# Fitting a minibinder to a Chlorovirus kinase domain

The binder covers a mostly helical surface of a deoxynucleoside kinase domain-containing protein from Chlorovirus, where hydrophobic side chains lie among lysines and glutamates. A model supplies every structure and binding outcome here, and none has been measured in an experiment.

Target: MIISVDGLMGSGKTTLLDRLEKRGFKVFREPVGEWKFLNKFYKNPKKYALALQLEILVSFTKYTFTEDIVFTERCPQVSHYVFAKMLSAKGTLTDEEMATYKNFYDKMNLWKPDVHIFLKCPIDVCEQRLKRRSDSYTIDTEYMERLEKYYSIFNKYTNSTPIKFIDASKNEDEVEEDFMNQVKDFVE

Starting binder: QDEEDEEEERRENREALAELLYELMQIMMADMLKKAKKMNSKAFEKELEGIKKIYESAARLLEQ

Computed backbone of the complex, before any changes:
Amino acid sequence: MIISVDGLMGSGKTTLLDRLEKRGFKVFREPVGEWKFLNKFYKNPKKYALALQLEILVSFTKYTFTEDIVFTERCPQVSHYVFAKMLSAKGTLTDEEMATYKNFYDKMNLWKPDVHIFLKCPIDVCEQRLKRRSDSYTIDTEYMERLEKYYSIFNKYTNSTPIKFIDASKNEDEVEEDFMNQVKDFVE
Amino acid sequence: QDEEDEEEERRENREALAELLYELMQIMMADMLKKAKKMNSKAFEKELEGIKKIYESAARLLEQ
């Protein structure tokens, strides 16, 4: 069973995943430090958007699911229908680049979670949490609003995959308790 | 210094791009190996041509 965990930056996703790992669960994290195109993308988004998005998909192909239950930081469908789709709509990915991305996505036979968990957190709370964690972090509210919009569309379009929502505006202990209550039928 | 930094960045980009393209090809070939058992010769040729076209498009779009 694969359970994906999603949310905006600053929603508390990393803290929750750390706590699940401390409970002894297998957690697959986004290997952000291994993405060679991430910093290049930040400096020149149009030039490196396709390379980064394909690199992210490649990293998802490397997961090996050997445990009965695993938690993942995001999933391939979010990378496609939230992040890449947002970049395409903004013109950061050209139509030709998006078509090429989709062709690879379709050919990769990427894994799909059995359940999506979304950490629902208001943008202002996310921004406050991000400022507290990062001394020099500049918050792009427009990006956060756009990301929330595309997540909202994806979350309504769950196809056959169930989605569960957790109020992540609560403190870390309450969020963890609510999360464990939502998944206890799978983990017990 | 600036010219050396630009040349180093171009080399770094070529290496990162070559690695990405290598990874993408491995994934596409592994998928085709799994499907080959159920393919006739015409289906196999069509699959190879499709992979070739996708890869050529990616290589062109990823170049500087």

The binder has 64 residues and meets the target with two helices. Its first helix runs from the target's K36 and K40 across F37, L54 and V58 to M108, while the second lies along L50, T100, F104 and K107. Each variant is compared with the reference, the best design so far. Swaps are always in the binder.

## Variant 1

Problem: Binder E47, in the second helix, forms a salt bridge with the target's K107. What does E to D at position 47 do?

Solution: The swap is predicted to be very harmful, and the model cannot place the binder reliably. Aspartate keeps the charge but is shorter, so it may fail to reach the lysine.

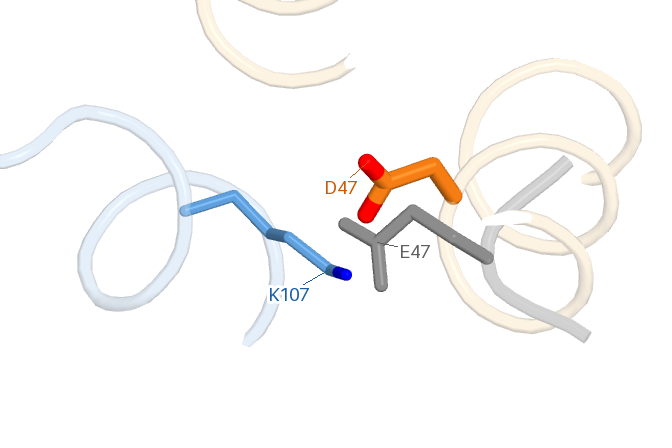
E to D at position 47 near target K107, overlaid on the reference's pose, with the old side chain gray, the new one orange and target residues blue. In every panel, a dashed line is a polar contact in that particular model; some don't hold up in repeat predictions, and the text doesn't count them.

## Variant 2

Problem: Binder K53, in the second helix, has no lasting contact with the target. How does K to R at position 53 fare?

Solution: This is a poorer predicted binder. R53 forms a salt bridge with target E96, but the binder shifts, losing contacts with V58, N103 and N109 while gaining others at K47 and K107. The new bridge may come at the expense of the wider fit.

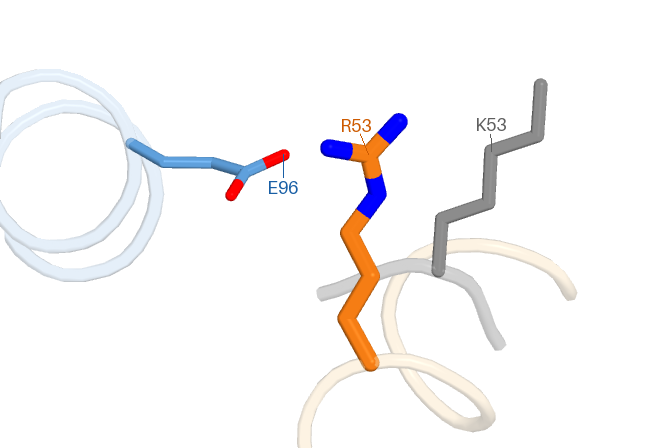
K to R at position 53 near target E96, with the old binder overlaid on the new pose.

## Variant 3

Problem: In the first helix, N13 touches target K40 and Y48, A16 touches K36 and F37, and D31 hydrogen-bonds to N109. What follows from N to D at position 13, A to M at position 16 and D to E at position 31?

Solution: The result is a better predicted binder and becomes the reference. D13 forms a salt bridge with K40 and a hydrogen bond to Y48, M16 extends its contacts to K40, and E31 rests against M108 and N109. Complementary charge and fuller packing probably help, though no single swap can be credited.

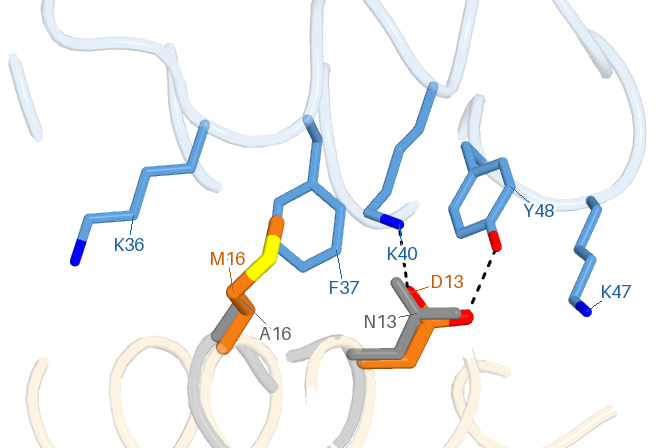
N to D at position 13 and A to M at position 16, with target K36, F37, K40, K47 and Y48.

## Variant 4

Problem: Binder E9 pairs with target K40, E19 pairs with K36, and I27 sits against V58, T61 and M108. What about E to S at position 9, E to M at position 19 and I to M at position 27?

Solution: Together they are predicted to be harmful. Both salt bridges disappear, and M27 misses V58. Removing acids from beside the lysines is a plausible cause.

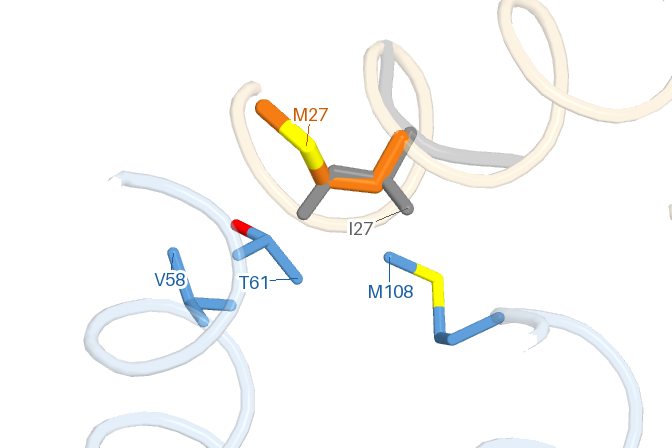
I to M at position 27, with target V58, T61 and M108.

## Variant 5

Problem: Binder E23 touches target V58 and pairs with K62, M28 lies against F104 and K107, and E31 meets M108 and N109. What comes of E to K at position 23, M to R at position 28 and E to D at position 31?

Solution: A much poorer predicted binder emerges. K23 sits near K62, R28 sits near K107, and D31 only grazes the target. Repulsion between positive charges may explain why the binder shifts and loses contacts along its second helix.

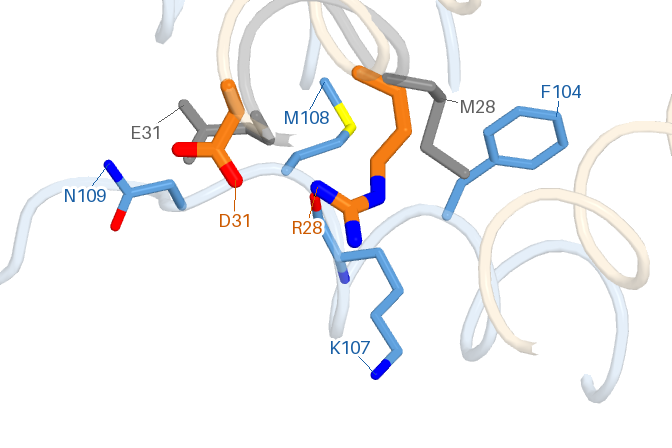
E to D at position 31 and M to R at position 28, with target F104, K107, M108 and N109.

## Variant 6

Problem: Binder L20 nestles among target F37, A51, L54 and E55. How does L to Y at position 20 affect binding?

Solution: It is predicted to be very harmful. Y20 hydrogen-bonds to E55 and reaches V58 but leaves A51 and L54, and nearby salt bridges to K36 and K40 break. The ring is probably too bulky for this site.

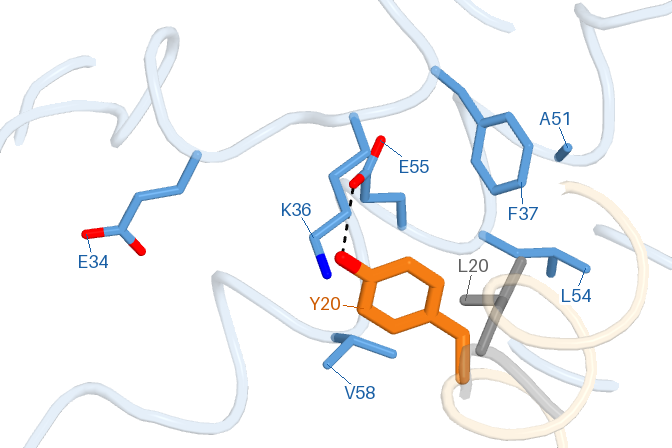
L to Y at position 20, with target E34, K36, F37, A51, L54, E55 and V58.

## Variant 7

Problem: Binder D13 engages target K40 and Y48, L20 sits between F37 and L54, and E31 meets M108 and N109. What happens with D to Y at position 13, L to H at position 20 and E to Y at position 31?

Solution: This is a far poorer predicted binder, with no dependable placement to inspect. A ring at position 20 is suspect, given variant 6, but any of the swaps could contribute.

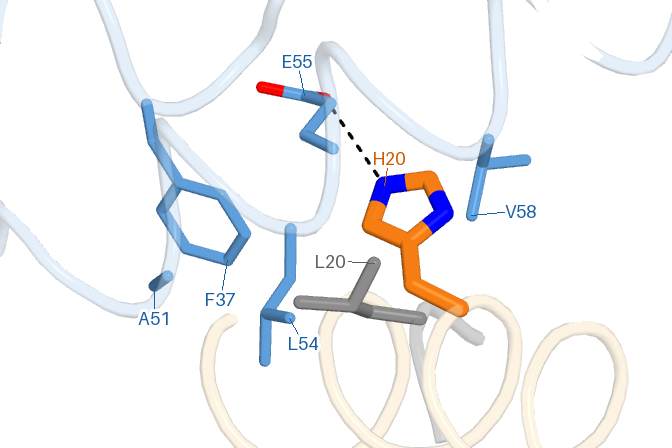
L to H at position 20, with target F37, A51, L54, E55 and V58.

## Variant 8

Problem: Binder I27 touches target V58, T61 and M108, E31 touches M108 and N109, and E47 pairs with K107. What is the effect of I to L at position 27, E to S at position 31 and E to I at position 47?

Solution: The set is predicted to be strongly harmful. L27 keeps only T61, S31 hydrogen-bonds to the backbone of K107, and I47 makes no stable contact. The lost salt bridge may matter, as variant 1 suggests.

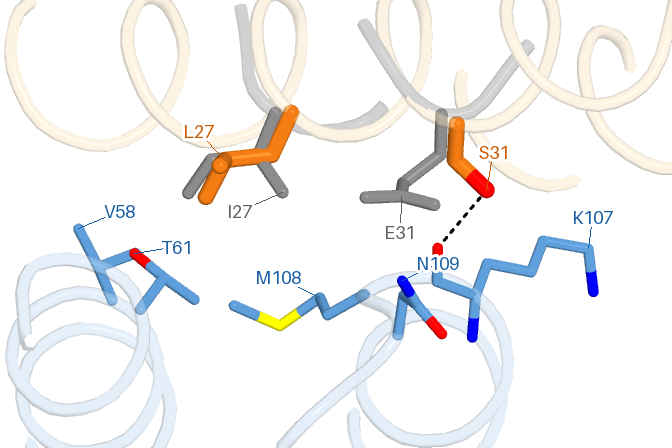
I to L at position 27 and E to S at position 31, with target V58, T61, K107, M108 and N109.

## Variant 9

Problem: Binder A58, in the second helix, lies against target F104. What does A to H at position 58 bring?

Solution: It gives a much poorer predicted binder. H58 leaves F104 and merely brushes L54, while binder L61 loses E96 and E97. There is probably room for only a small side chain here.

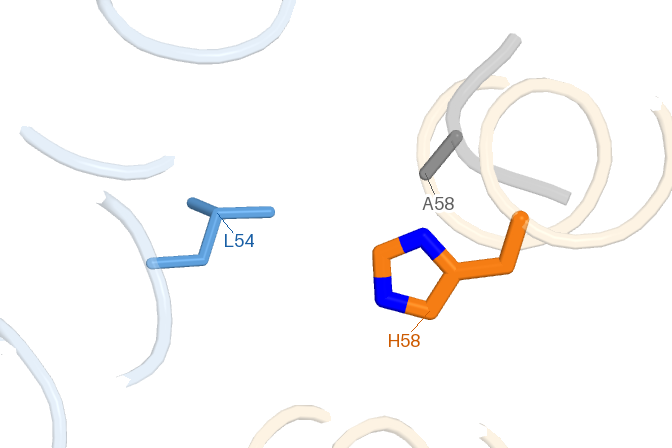
A to H at position 58 near target L54, with the old binder overlaid on the new pose.

## Variant 10

Problem: Binder E23 touches target V58 and forms a salt bridge with K62. How does E to Q at position 23 compare?

Solution: The swap is predicted to be harmless, without improving on the reference, which stays. Glutamine, similar in size, keeps V58 and gives up the bridge, so this charge pair appears dispensable.

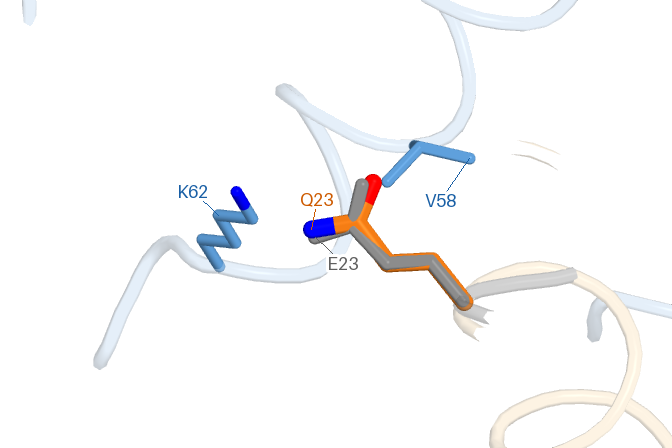
E to Q at position 23, with target V58 and K62.

## Variant 11

Problem: Binder E9 pairs with target K40, L20 touches F37, A51, L54 and E55, and E23 pairs with K62. What results from E to K at position 9, L to M at position 20 and E to K at position 23?

Solution: The combination is predicted to be harmful. M20 keeps leucine's partners, but K40 loses its bridges to binder positions 9 and 12, and K23 lies near K62. The charge reversals are the likelier cause.

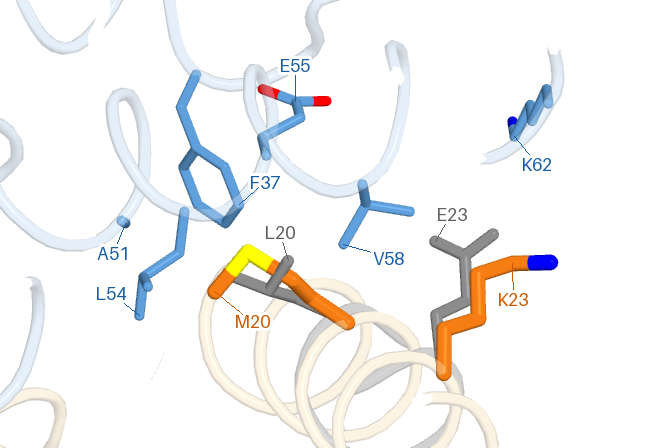
L to M at position 20 and E to K at position 23, with target F37, A51, L54, E55, V58 and K62.

## Variant 12

Problem: Binder D13 engages target K40 and Y48, E23 meets V58 and K62, and L24 touches L54, V58 and F104. What about D to Y at position 13, E to W at position 23 and L to V at position 24?

Solution: These make a far poorer predicted binder. The pose changes, taking Y13 to F37 and A51, W23 to T61 and M108, and V24 to K107 and M108. The large rings may push the first helix out of register.

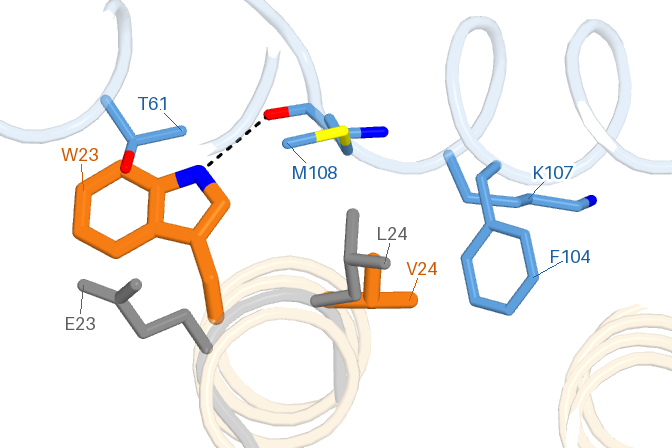
L to V at position 24 and E to W at position 23, with target T61, F104, K107 and M108 and the old binder overlaid on the new pose.

## Variant 13

Problem: Binder L62, near the end of the second helix, touches target L50 and A51. What does L to F at position 62 do?

Solution: The swap is predicted to be helpful, and this variant becomes the reference. F62 has the same partners, so the contacts alone do not explain the gain. The larger ring may cover this hydrophobic patch more fully.

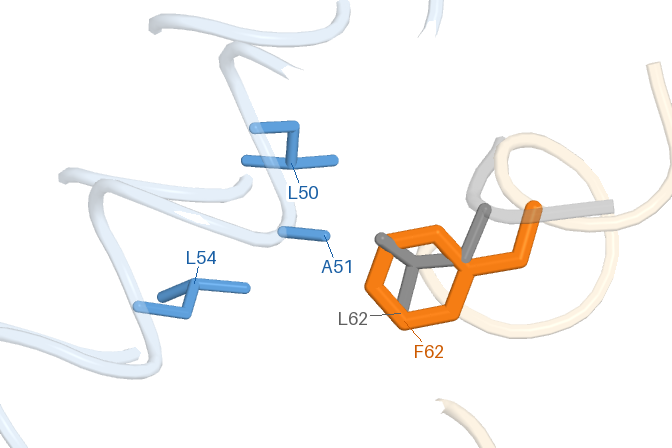
L to F at position 62, with target L50, A51 and L54.

## Variant 14

Problem: Binder L20 touches target F37, A51, L54 and E55, E23 pairs with K62, and E47 pairs with K107. What follows from L to E at position 20, E to D at position 23 and E to F at position 47?

Solution: The swaps are predicted to be very harmful. E20 hydrogen-bonds to the backbone of E55 but loses F37, both salt bridges go, and binder L61 loses contacts. An acid in a largely hydrophobic site and the loss of E47 are both plausible causes.

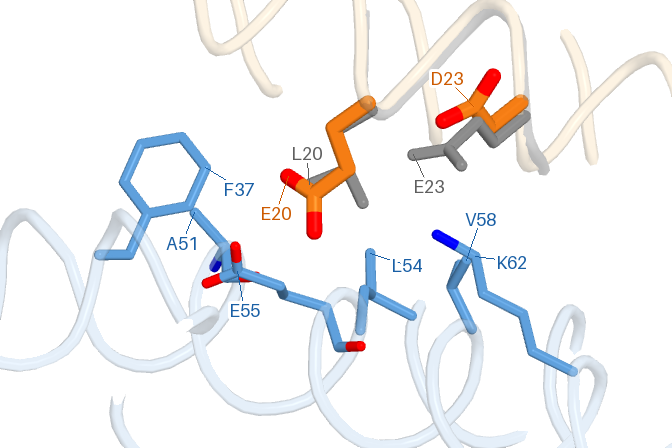
L to E at position 20 and E to D at position 23, with target F37, A51, L54, E55, V58 and K62.

## Variant 15

Problem: With F62 in the binder, E23 still meets target V58 and K62. How does E to Q at position 23 fare in this setting?

Solution: Again it is predicted to be harmless, and the reference stays. Q23 holds V58, while the bridges to K62 and from binder E19 to K36 lapse. Neither seems essential.

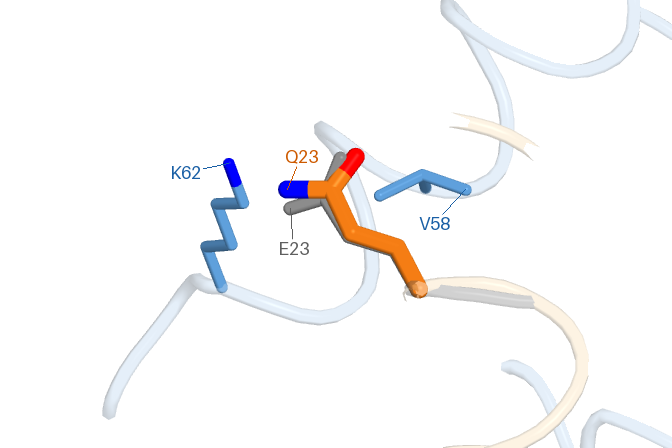
E to Q at position 23 in the F62 design, with target V58 and K62.

## Variant 16

Problem: Binder L17 touches target F37, I27 touches V58, T61 and M108, and E31 hydrogen-bonds to N109. What comes of L to M at position 17, I to A at position 27 and E to A at position 31?

Solution: The set is predicted to be harmless overall and is not carried forward. M17 adds Y48, while both alanines touch only M108. Either the lost contacts matter little or the gain offsets them.

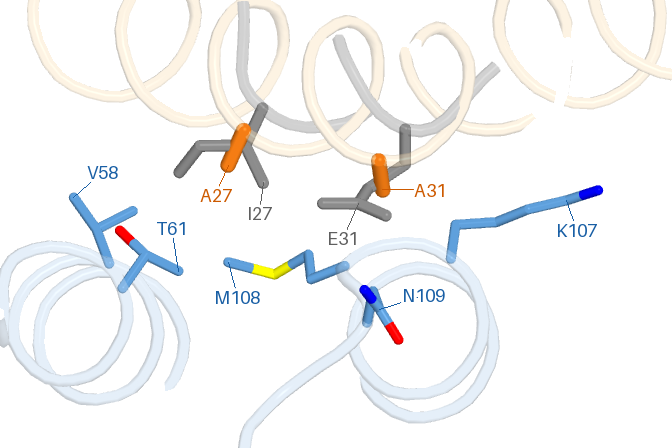
E to A at position 31 and I to A at position 27, with target V58, T61, K107, M108 and N109.

## Variant 17

Problem: Binder L24 touches target L54, V58, F104 and M108, A43 has no lasting contact, and I54 meets N103, F104 and K107. What happens with L to G at position 24, A to Q at position 43 and I to T at position 54?

Solution: This is neither a better nor a poorer predicted binder, so the reference stays. G24 hardly reaches the target, Q43 stays clear of it, and T54 keeps N103 and F104. The contacts do not explain why so much lost packing is tolerated.

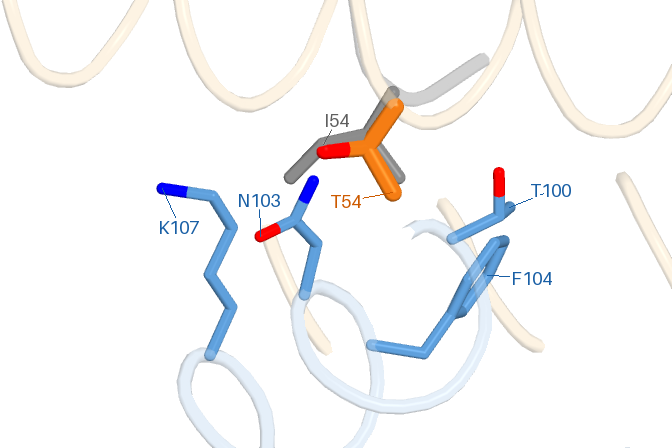
I to T at position 54, with target T100, N103, F104 and K107.

## The resulting design

The best design is variant 13, a better predicted binder than the start, with a confidently modelled interface. It carries D13, M16 and E31 from variant 3, plus F62.

Final binder: QDEEDEEEERREDREMLAELLYELMQIMMAEMLKKAKKMNSKAFEKELEGIKKIYESAARLFEQ

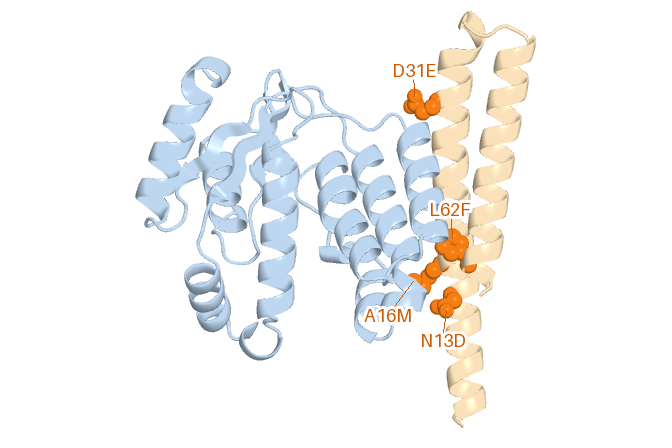
The whole final complex, with the target pale blue, the binder pale orange and side chains that differ from the start as orange spheres.

## What this target wants

The predictions favor a hydrophobic center edged with acids. In the binder's first helix, that means leucine at position 20 against target F37, A51 and L54. It also means acids near K40, including D13, which arrived together with M16 and E31. In the second helix, the predictions favor glutamate at 47 for target K107, a small residue at 58 against F104, and phenylalanine at 62 over L50 and A51.

Binder position 23 accepts glutamine as well as glutamate. Positions 24, 27, 31 and 54 also line the interface, yet tolerate smaller side chains in certain combinations.

The predictions argue against rings at binder positions 20 and 58, a shorter acid at 47 and arginine at 53. Less certainly, because those swaps came in groups, they also disfavor positive charges facing the target's K40, K62 and K107.